Scientist: The target is a NIL domain-containing protein from Zeaxanthinibacter, possibly just one domain of it.

Target sequence, whose residues take no prefix: MKVLAHVKDFSSISDKMKIQRNLSKIMNVRILDSDLHTQALTILCGNEFALEQAIRELDRIGLPATFQVLNGQKRSSERSPQPVI

Starting antibody Fv, with heavy (H:) and light (L:) chains each numbered sequentially: VH: EVQLQESGPSLVKPSQTLSLTCSVTGDSITRDYWSWIRKFPGNKLEYMGYISNSGNTYYHPSLKSRISITRDTSKNQHYLQLSSVTTEDTATYYCANLSGDYWGEGTLVTVSA VL: DIVLTQSPATLSVTPGDSVSLSCRASQSVAQLLHWYQQKSHESPRLLIKYATTSLSGIPSRFSGSGSGTDFTLSINSVETEDFGMYFCQQSFSQSYTFGGGTKLEIK

Computed backbone of the complex, before any changes:
Amino acid sequence: MKVLAHVKDFSSISDKMKIQRNLSKIMNVRILDSDLHTQALTILCGNEFALEQAIRELDRIGLPATFQVLNGQKRSSERSPQPVI
Amino acid sequence: EVQLQESGPSLVKPSQTLSLTCSVTGDSITRDYWSWIRKFPGNKLEYMGYISNSGNTYYHPSLKSRISITRDTSKNQHYLQLSSVTTEDTATYYCANLSGDYWGEGTLVTVSA
Amino acid sequence: DIVLTQSPATLSVTPGDSVSLSCRASQSVAQLLHWYQQKSHESPRLLIKYATTSLSGIPSRFSGSGSGTDFTLSINSVETEDFGMYFCQQSFSQSYTFGGGTKLEIK
Repeated sequence: MKVLAHVKDFSSISDKMKIQRNLSKIMNVRILDSDLHTQALTILCGNEFALEQAIRELDRIGLPATFQVLNGQKRSSERSPQPVI
Repeated sequence: EVQLQESGPSLVKPSQTLSLTCSVTGDSITRDYWSWIRKFPGNKLEYMGYISNSGNTYYHPSLKSRISITRDTSKNQHYLQLSSVTTEDTATYYCANLSGDYWGEGTLVTVSA
Repeated sequence: DIVLTQSPATLSVTPGDSVSLSCRASQSVAQLLHWYQQKSHESPRLLIKYATTSLSGIPSRFSGSGSGTDFTLSINSVETEDFGMYFCQQSFSQSYTFGGGTKLEIK
């Protein structure tokens, strides 16, 4: 699932490095893009637990985000298996 | 298409272990996360824990000393065990896949002497 | 645990009324707040995910708003099929919690 996040306090290269360092530790989370000018962060989450972990981590490091899931809402009949690493 | 069905005894005595089975059809339990939730009298819902697609478990801290969630992938079933039950464990027990919003019908378990 | 406080406990309305149900969290849950409906003798049904995202097949009269600690489920023009219990649930903490519920009943 692709997620567009707005990080209102994202204002420096130090913040960018903080985001990259802390989110790279989360299984099934990959940063696709980060833009200081728009305060935007685009991430790929392998499942909903990965999204929860990413949002929780951004809040923990003082860079809370609002977000939108770009792949639309999942129906109860629609799922993708996620590889375990 | 995914269907979940709880089964197990409806009456359990205090101090015994409550054991429930969730039978899943329409998908493999190795492809997602599977949760147990219970609803107390008075309409209070409590999240109990999950078993992941890889077989790892998470338990709510209030239950961690008493709860076990296991699975049998060949039967496509997962199981709840809750030890040392009291009358306060009387509830309707649901198995669920929260990400897909699939729920079993629930099974009432009464703990009574 | 993150406590979710729902108000009012009971909401009595006439079909056609528009209503708002409140869920307040004891700490920020970001947008990781979800709304369920449970009718009598049924299992819970997810209405809104991530505070504002409606699921496919959910009537458009249901909408969610809020972020952080204050969340609202709105029902525009209540229909008779909407009566039942409504619960919020947070997934910000790994220790998921539910609110105490709001009963929507006919006046």

Colleague: All structures and effects here come from computation, not from experiment.

Scientist: Where does H:S54G/L:F92L land in the predictions, relative to the starting design?

Colleague: Below it. H:S54 rests against V84, and glycine gives that up. Leucine keeps L:F92's backbone hydrogen bond to R56 but loses its packing on R56 and D59, perhaps for want of a broad, flat ring. The start remains the working design.

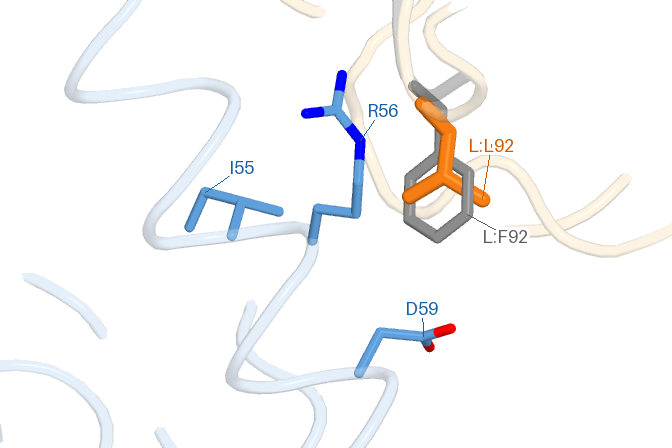
L:F92L beside I55, R56 and D59, with the old side chain gray, the new one orange and target residues blue. Dashes in these pictures mark polar contacts in a single prediction; a bond that most other predictions lack is treated as absent in the text.

Scientist: How would you rate H:D32W/H:Y50D for predicted binding?

Colleague: Very harmful, most likely. H:D32 only grazes R79, and H:Y50 grazes F49. The variant has no reliable pose, and such light contacts don't explain so large a drop.

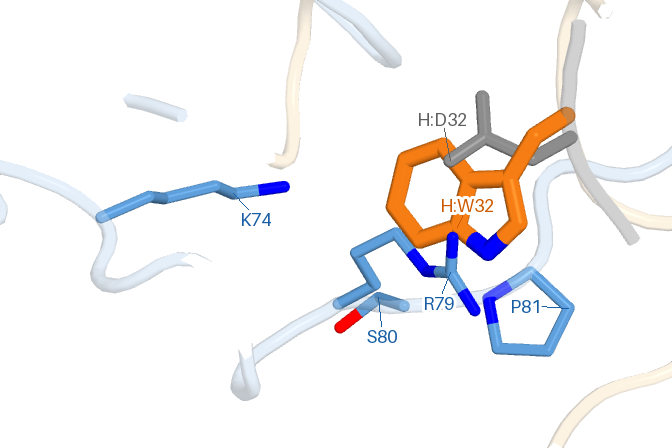
H:D32W overlaid on the earlier pose, near K74, R79 and P81.

Scientist: Is L:S91E/L:F92V a predicted upgrade or downgrade?

Colleague: A steep downgrade, with no dependable pose. L:S91 hydrogen-bonds to E52, and its backbone bonds to R56. Glutamate would probably crowd and repel E52, while valine removes the neighboring ring that lies on R56 and D59.

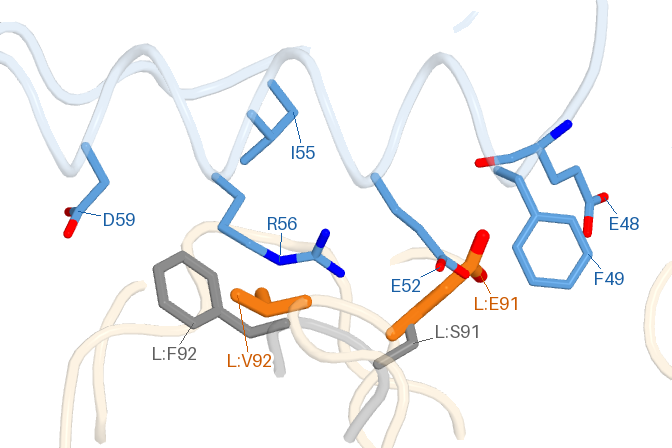
L:S91E/L:F92V overlaid on the earlier pose, near E52, R56 and D59.

Scientist: Is it true that H:Y33K/L:S91V is predicted to bind more poorly than the working design?

Colleague: Yes, far more poorly, and its placement is uncertain. H:Y33 lays an aromatic ring against F49, which lysine would imitate badly. Valine, like glutamate, lacks the hydroxyl that L:S91 offers E52, so that position may need a small hydrogen-bond donor.

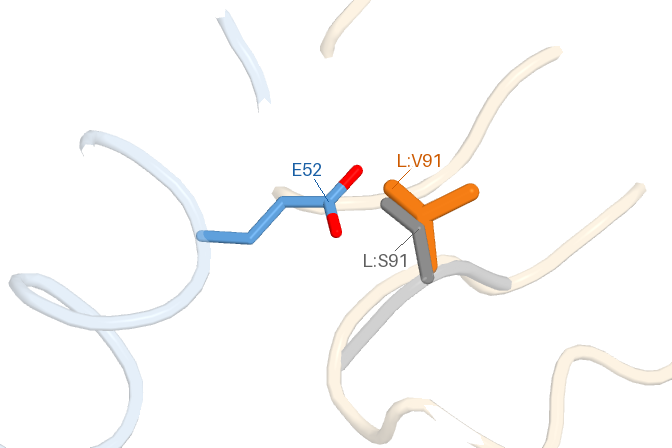
L:S91V overlaid on the earlier pose, next to E52.

Scientist: Would L:S54T/L:F92E help or hurt the modelled interaction?

Colleague: Hurt, badly, leaving no trustworthy pose. L:S54 only brushes Q73, so I suspect position 92 more. Glutamate could in principle pair with R56, but it removes the ring and brings negative charge toward D59.

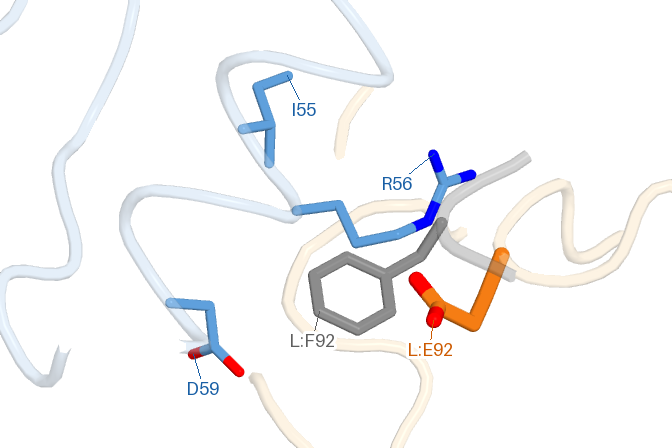
L:F92E with I55, R56 and D59.

Scientist: Where do the predictions put L:A30I/L:Q31I against the working design?

Colleague: Far below it, with the binding mode unresolved. L:A30 just reaches I55, whereas L:Q31 packs on the target's strand at T66 and F67 and hydrogen-bonds to the F67 backbone. An isoleucine side chain cannot form such a bond.

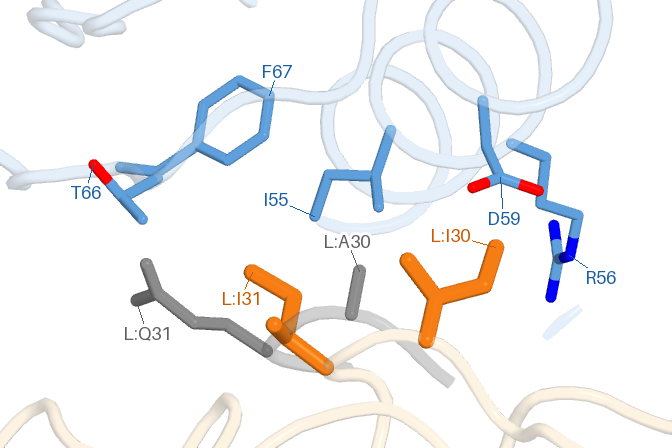
L:A30I/L:Q31I near I55, T66 and F67.

Scientist: What is the predicted verdict on H:Y33F/L:Q31V?

Colleague: Most likely very damaging, again without a clear pose. Phenylalanine retains the ring H:Y33 uses against F49, while valine strips the amide from L:Q31. Both nonpolar replacements there accompany large losses, suggesting the strand wants a polar partner, though neither comes alone.

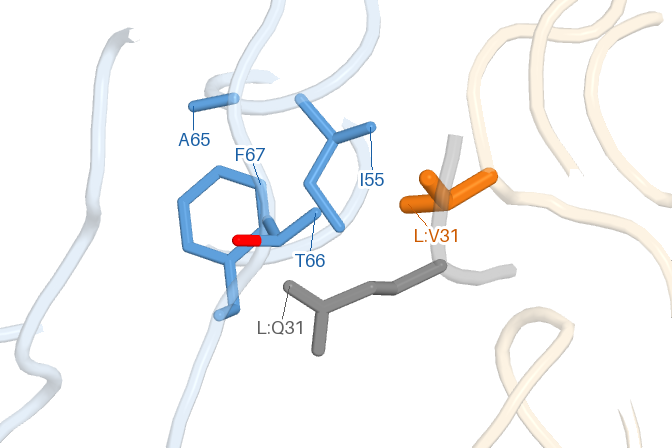
L:Q31V beside T66 and F67.

Scientist: For expected binding, is L:Y50L/L:F92Y a step up or down?

Colleague: A long step down, and no pose is convincing. L:Y50 covers the hydrophobic patch of L51, F67 and V69, which leucine may be too small to span. Tyrosine preserves the ring at 92, but its added hydroxyl could also carry a cost.

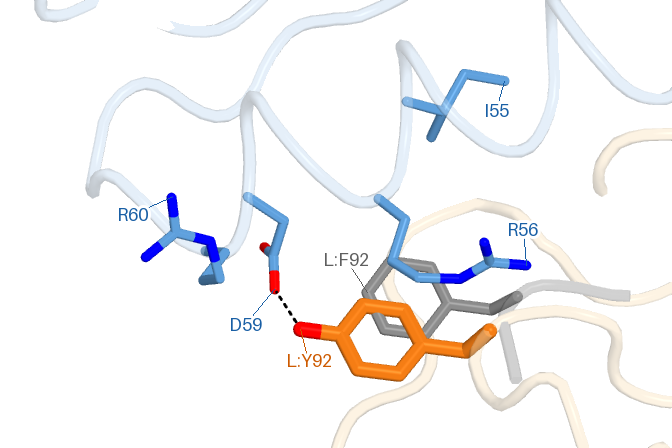
L:F92Y near R56, D59 and R60.

Scientist: Am I right that H:D27E/H:G100T has weaker predicted binding?

Colleague: No, it is comparable. Neither acid at H:27 holds a contact, and threonine skims S76 just as glycine does. The pose shifts, but the working design stays.

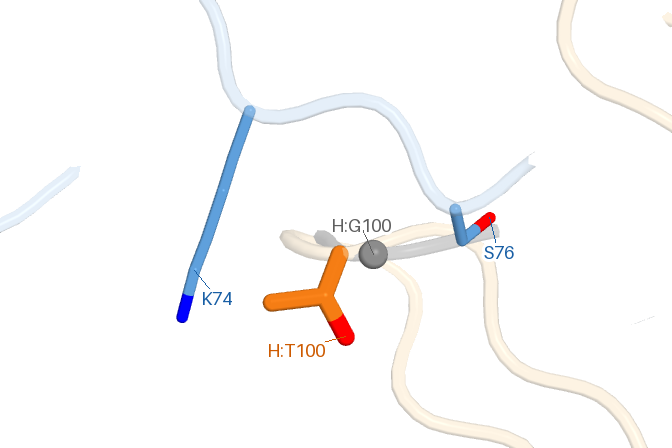
H:G100T near K74 and S76.

Scientist: Is L:L55Y/L:F92R expected to help or hurt?

Colleague: Hurt, and the pose is uncertain. L:L55 lightly touches Q73 and K74. Arginine at 92 might reach D59, but it replaces the ring with a positive charge beside R56. Every variant lacking L:F92 so far falls behind, though each carries a second mutation.

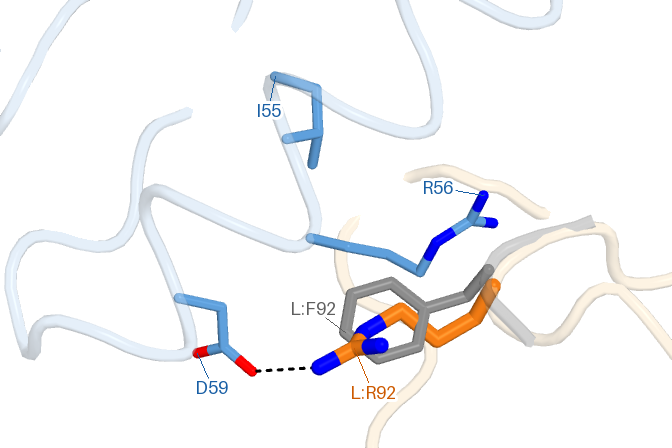
L:F92R with I55, R56 and D59.

Scientist: Where does H:S54R/L:L32R fall in the predictions?

Colleague: Far below the working design, with no settled pose. H:S54 touches V84, and L:L32 nestles among E52, I55 and F67. Despite the nearby acid, a long, charged arginine probably fits poorly against those two hydrophobic side chains.

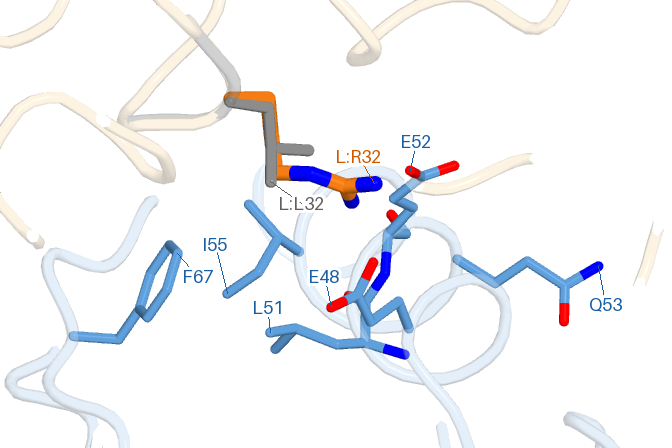
L:L32R overlaid on the earlier pose, among E52, I55 and F67.

Scientist: How do you rate H:R31K/H:S52D as a change to modelled binding?

Colleague: Neutral, most likely, so it isn't kept. H:R31's packing on P81 gives way to a faint lysine contact with R79, and H:52 has no lasting contact either way. That P81 contact seems dispensable.

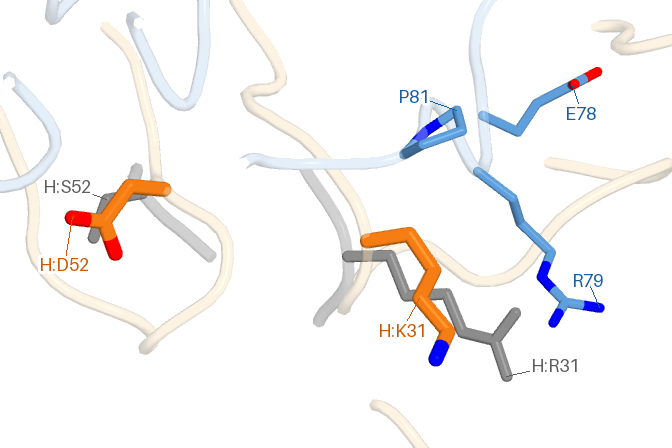
H:R31K/H:S52D near E78, R79 and P81.

Scientist: Does H:D32N/L:F92V come out as a computed upgrade or downgrade?

Colleague: A large downgrade, with no reliable placement. Asparagine removes a charge that only skirts R79, while valine is probably too short to replace L:F92 across R56 and D59. So a variant with this valine falls sharply even with L:S91 intact.

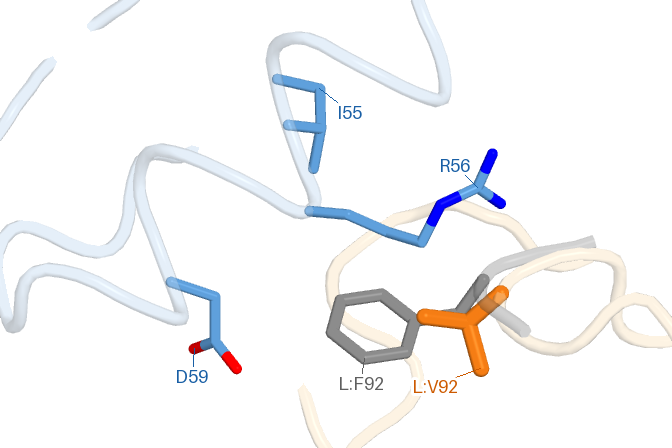
L:F92V beside I55, R56 and D59.

Scientist: Should I expect H:Y50M/H:N56G to bind more poorly?

Colleague: No, it is predicted to bind more strongly and becomes the working design. H:Y50's slight touch on F49 disappears, and neither methionine nor either residue at H:56 holds a steady contact. The pose shifts, so the binder may seat better, but these contacts don't explain the gain.

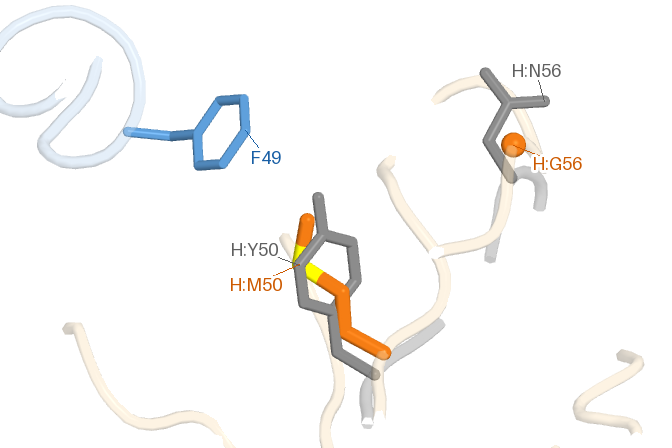
H:Y50M/H:N56G near F49.

Scientist: Would adding H:S99G/H:G100Y help or hurt in the model?

Colleague: Neither, really, and it isn't carried forward. H:S99 now packs on E48, and glycine loosens that. Tyrosine leans on K74 and R75, where H:G100 only brushes R75 and S77. The gain and loss may cancel.

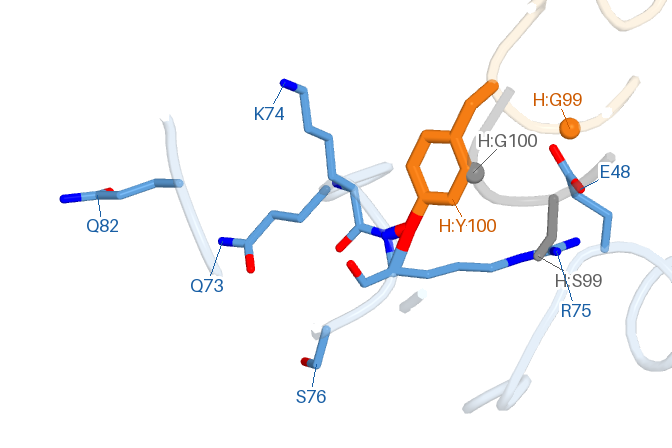
H:S99G/H:G100Y near E48, K74 and R75.

Scientist: Where is H:S99E/L:S54P predicted to land?

Colleague: Far below the working design. Glutamate still packs on E48 and adds a hydrogen bond to its backbone, but it puts two negative charges close together, which plausibly outweighs that. Proline loses L:S54's faint contact with Q73 and may strain its loop. The pose shifts, bringing L:Y50 against E48.

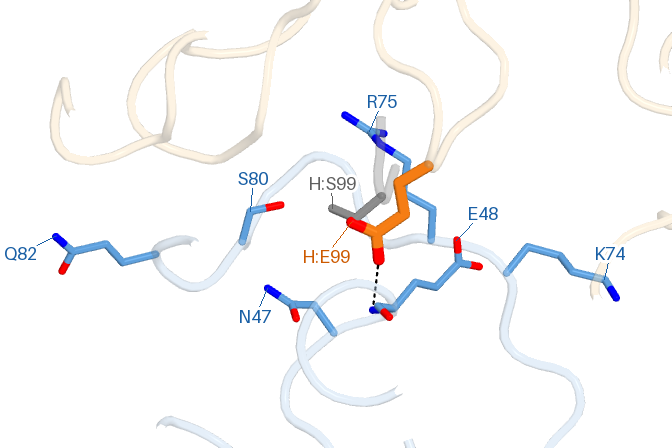
H:S99E near N47, E48 and R75.

Scientist: Rate L:Y50R/L:Y96S for expected binding.

Colleague: Severely harmful, most likely. L:Y50's cover over L51, F67 and V69 goes, as does L:Y96's hydrogen bond and packing with E52. The binder adopts a different pose, where arginine lies on I55 and forms a salt bridge with D59. That apparently cannot replace what the tyrosines provide.

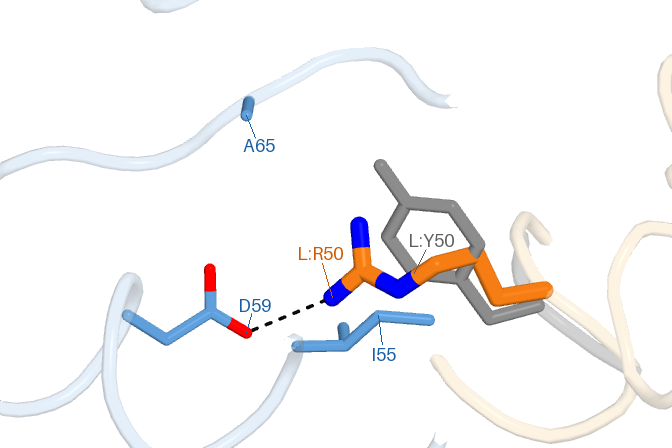
L:Y50R with the old binder overlaid on the new pose, near I55, D59 and A65.

Scientist: Is H:D101T/L:Q94N an upgrade or a downgrade in the predictions?

Colleague: An upgrade, and it becomes the working design. Threonine gives up H:D101's salt bridge with R75, while asparagine hydrogen-bonds to R56, where L:Q94 only grazes F49 and R56. The pose shifts: H:L98 gains packing on E48 and F49, and L:K49 loses packing on E48 but forms a salt bridge with it. A closer grip on the helical face may outweigh the lost loop contact, though neither mutation can take sole credit.

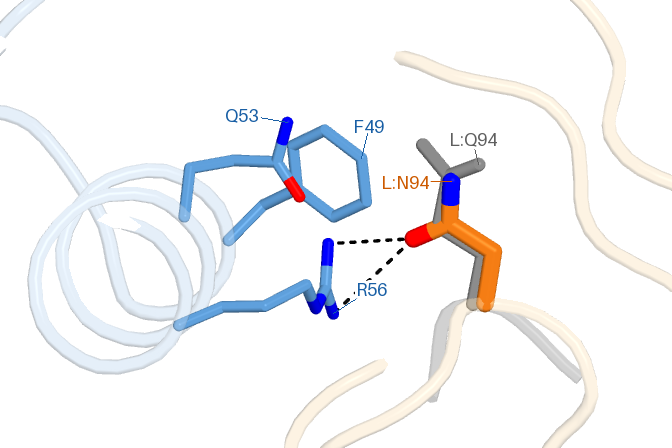
L:Q94N near F49, Q53 and R56.

Scientist: Which design is best overall?

Colleague: The one carrying H:Y50M/H:N56G/H:D101T/L:Q94N. It is predicted to bind far better than the start, with a confidently modelled interface.

Final sequence: VH: EVQLQESGPSLVKPSQTLSLTCSVTGDSITRDYWSWIRKFPGNKLEYMGMISNSGGTYYHPSLKSRISITRDTSKNQHYLQLSSVTTEDTATYYCANLSGTYWGEGTLVTVSA VL: DIVLTQSPATLSVTPGDSVSLSCRASQSVAQLLHWYQQKSHESPRLLIKYATTSLSGIPSRFSGSGSGTDFTLSINSVETEDFGMYFCQQSFSNSYTFGGGTKLEIK

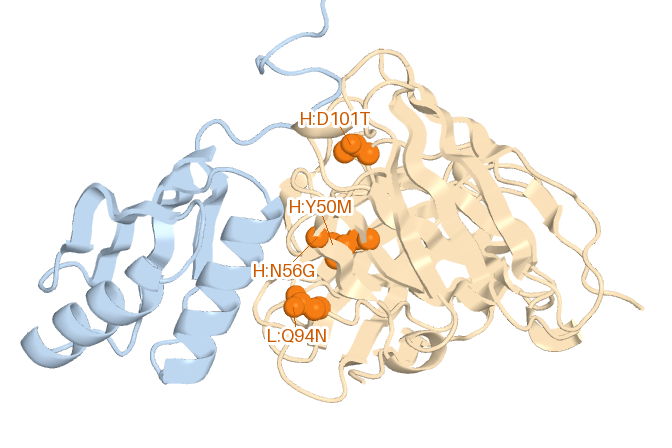
The final complex, with the target pale blue, the binder pale orange and side chains that differ from the start as orange spheres.

Scientist: What does this target want from a binder?

Colleague: The predictions favor a grip on the helical face from E48 to D59 and the adjacent strand, though paired mutations make each position's preference an inference.

The light chain carries most of it. The predictions favor aromatic L:Y50 over L51, F67 and V69, hydrophobic L:L32 against I55 and F67, and the L:F92 ring along R56 and D59. Polar partners complete the fit: L:Q31 for the F67 backbone, small L:S91 and L:Y96 for E52, L:N94 for R56, and positive L:K49 for E48. On the heavy chain, aromatic and hydrophobic side chains surround F49, namely H:Y33, H:Y58, H:L98 and, in the final pose, H:M50. H:Y102 rests on R75.

They disfavor acids beside E48, E52 or D59, charges on the hydrophobic patch, shrinking the light chain's aromatic contacts, and nonpolar replacements for L:Q31 or L:S91. The P81 contact and the R75 salt bridge appear expendable, and a new hydrogen bond or salt bridge does not by itself ensure better predicted binding.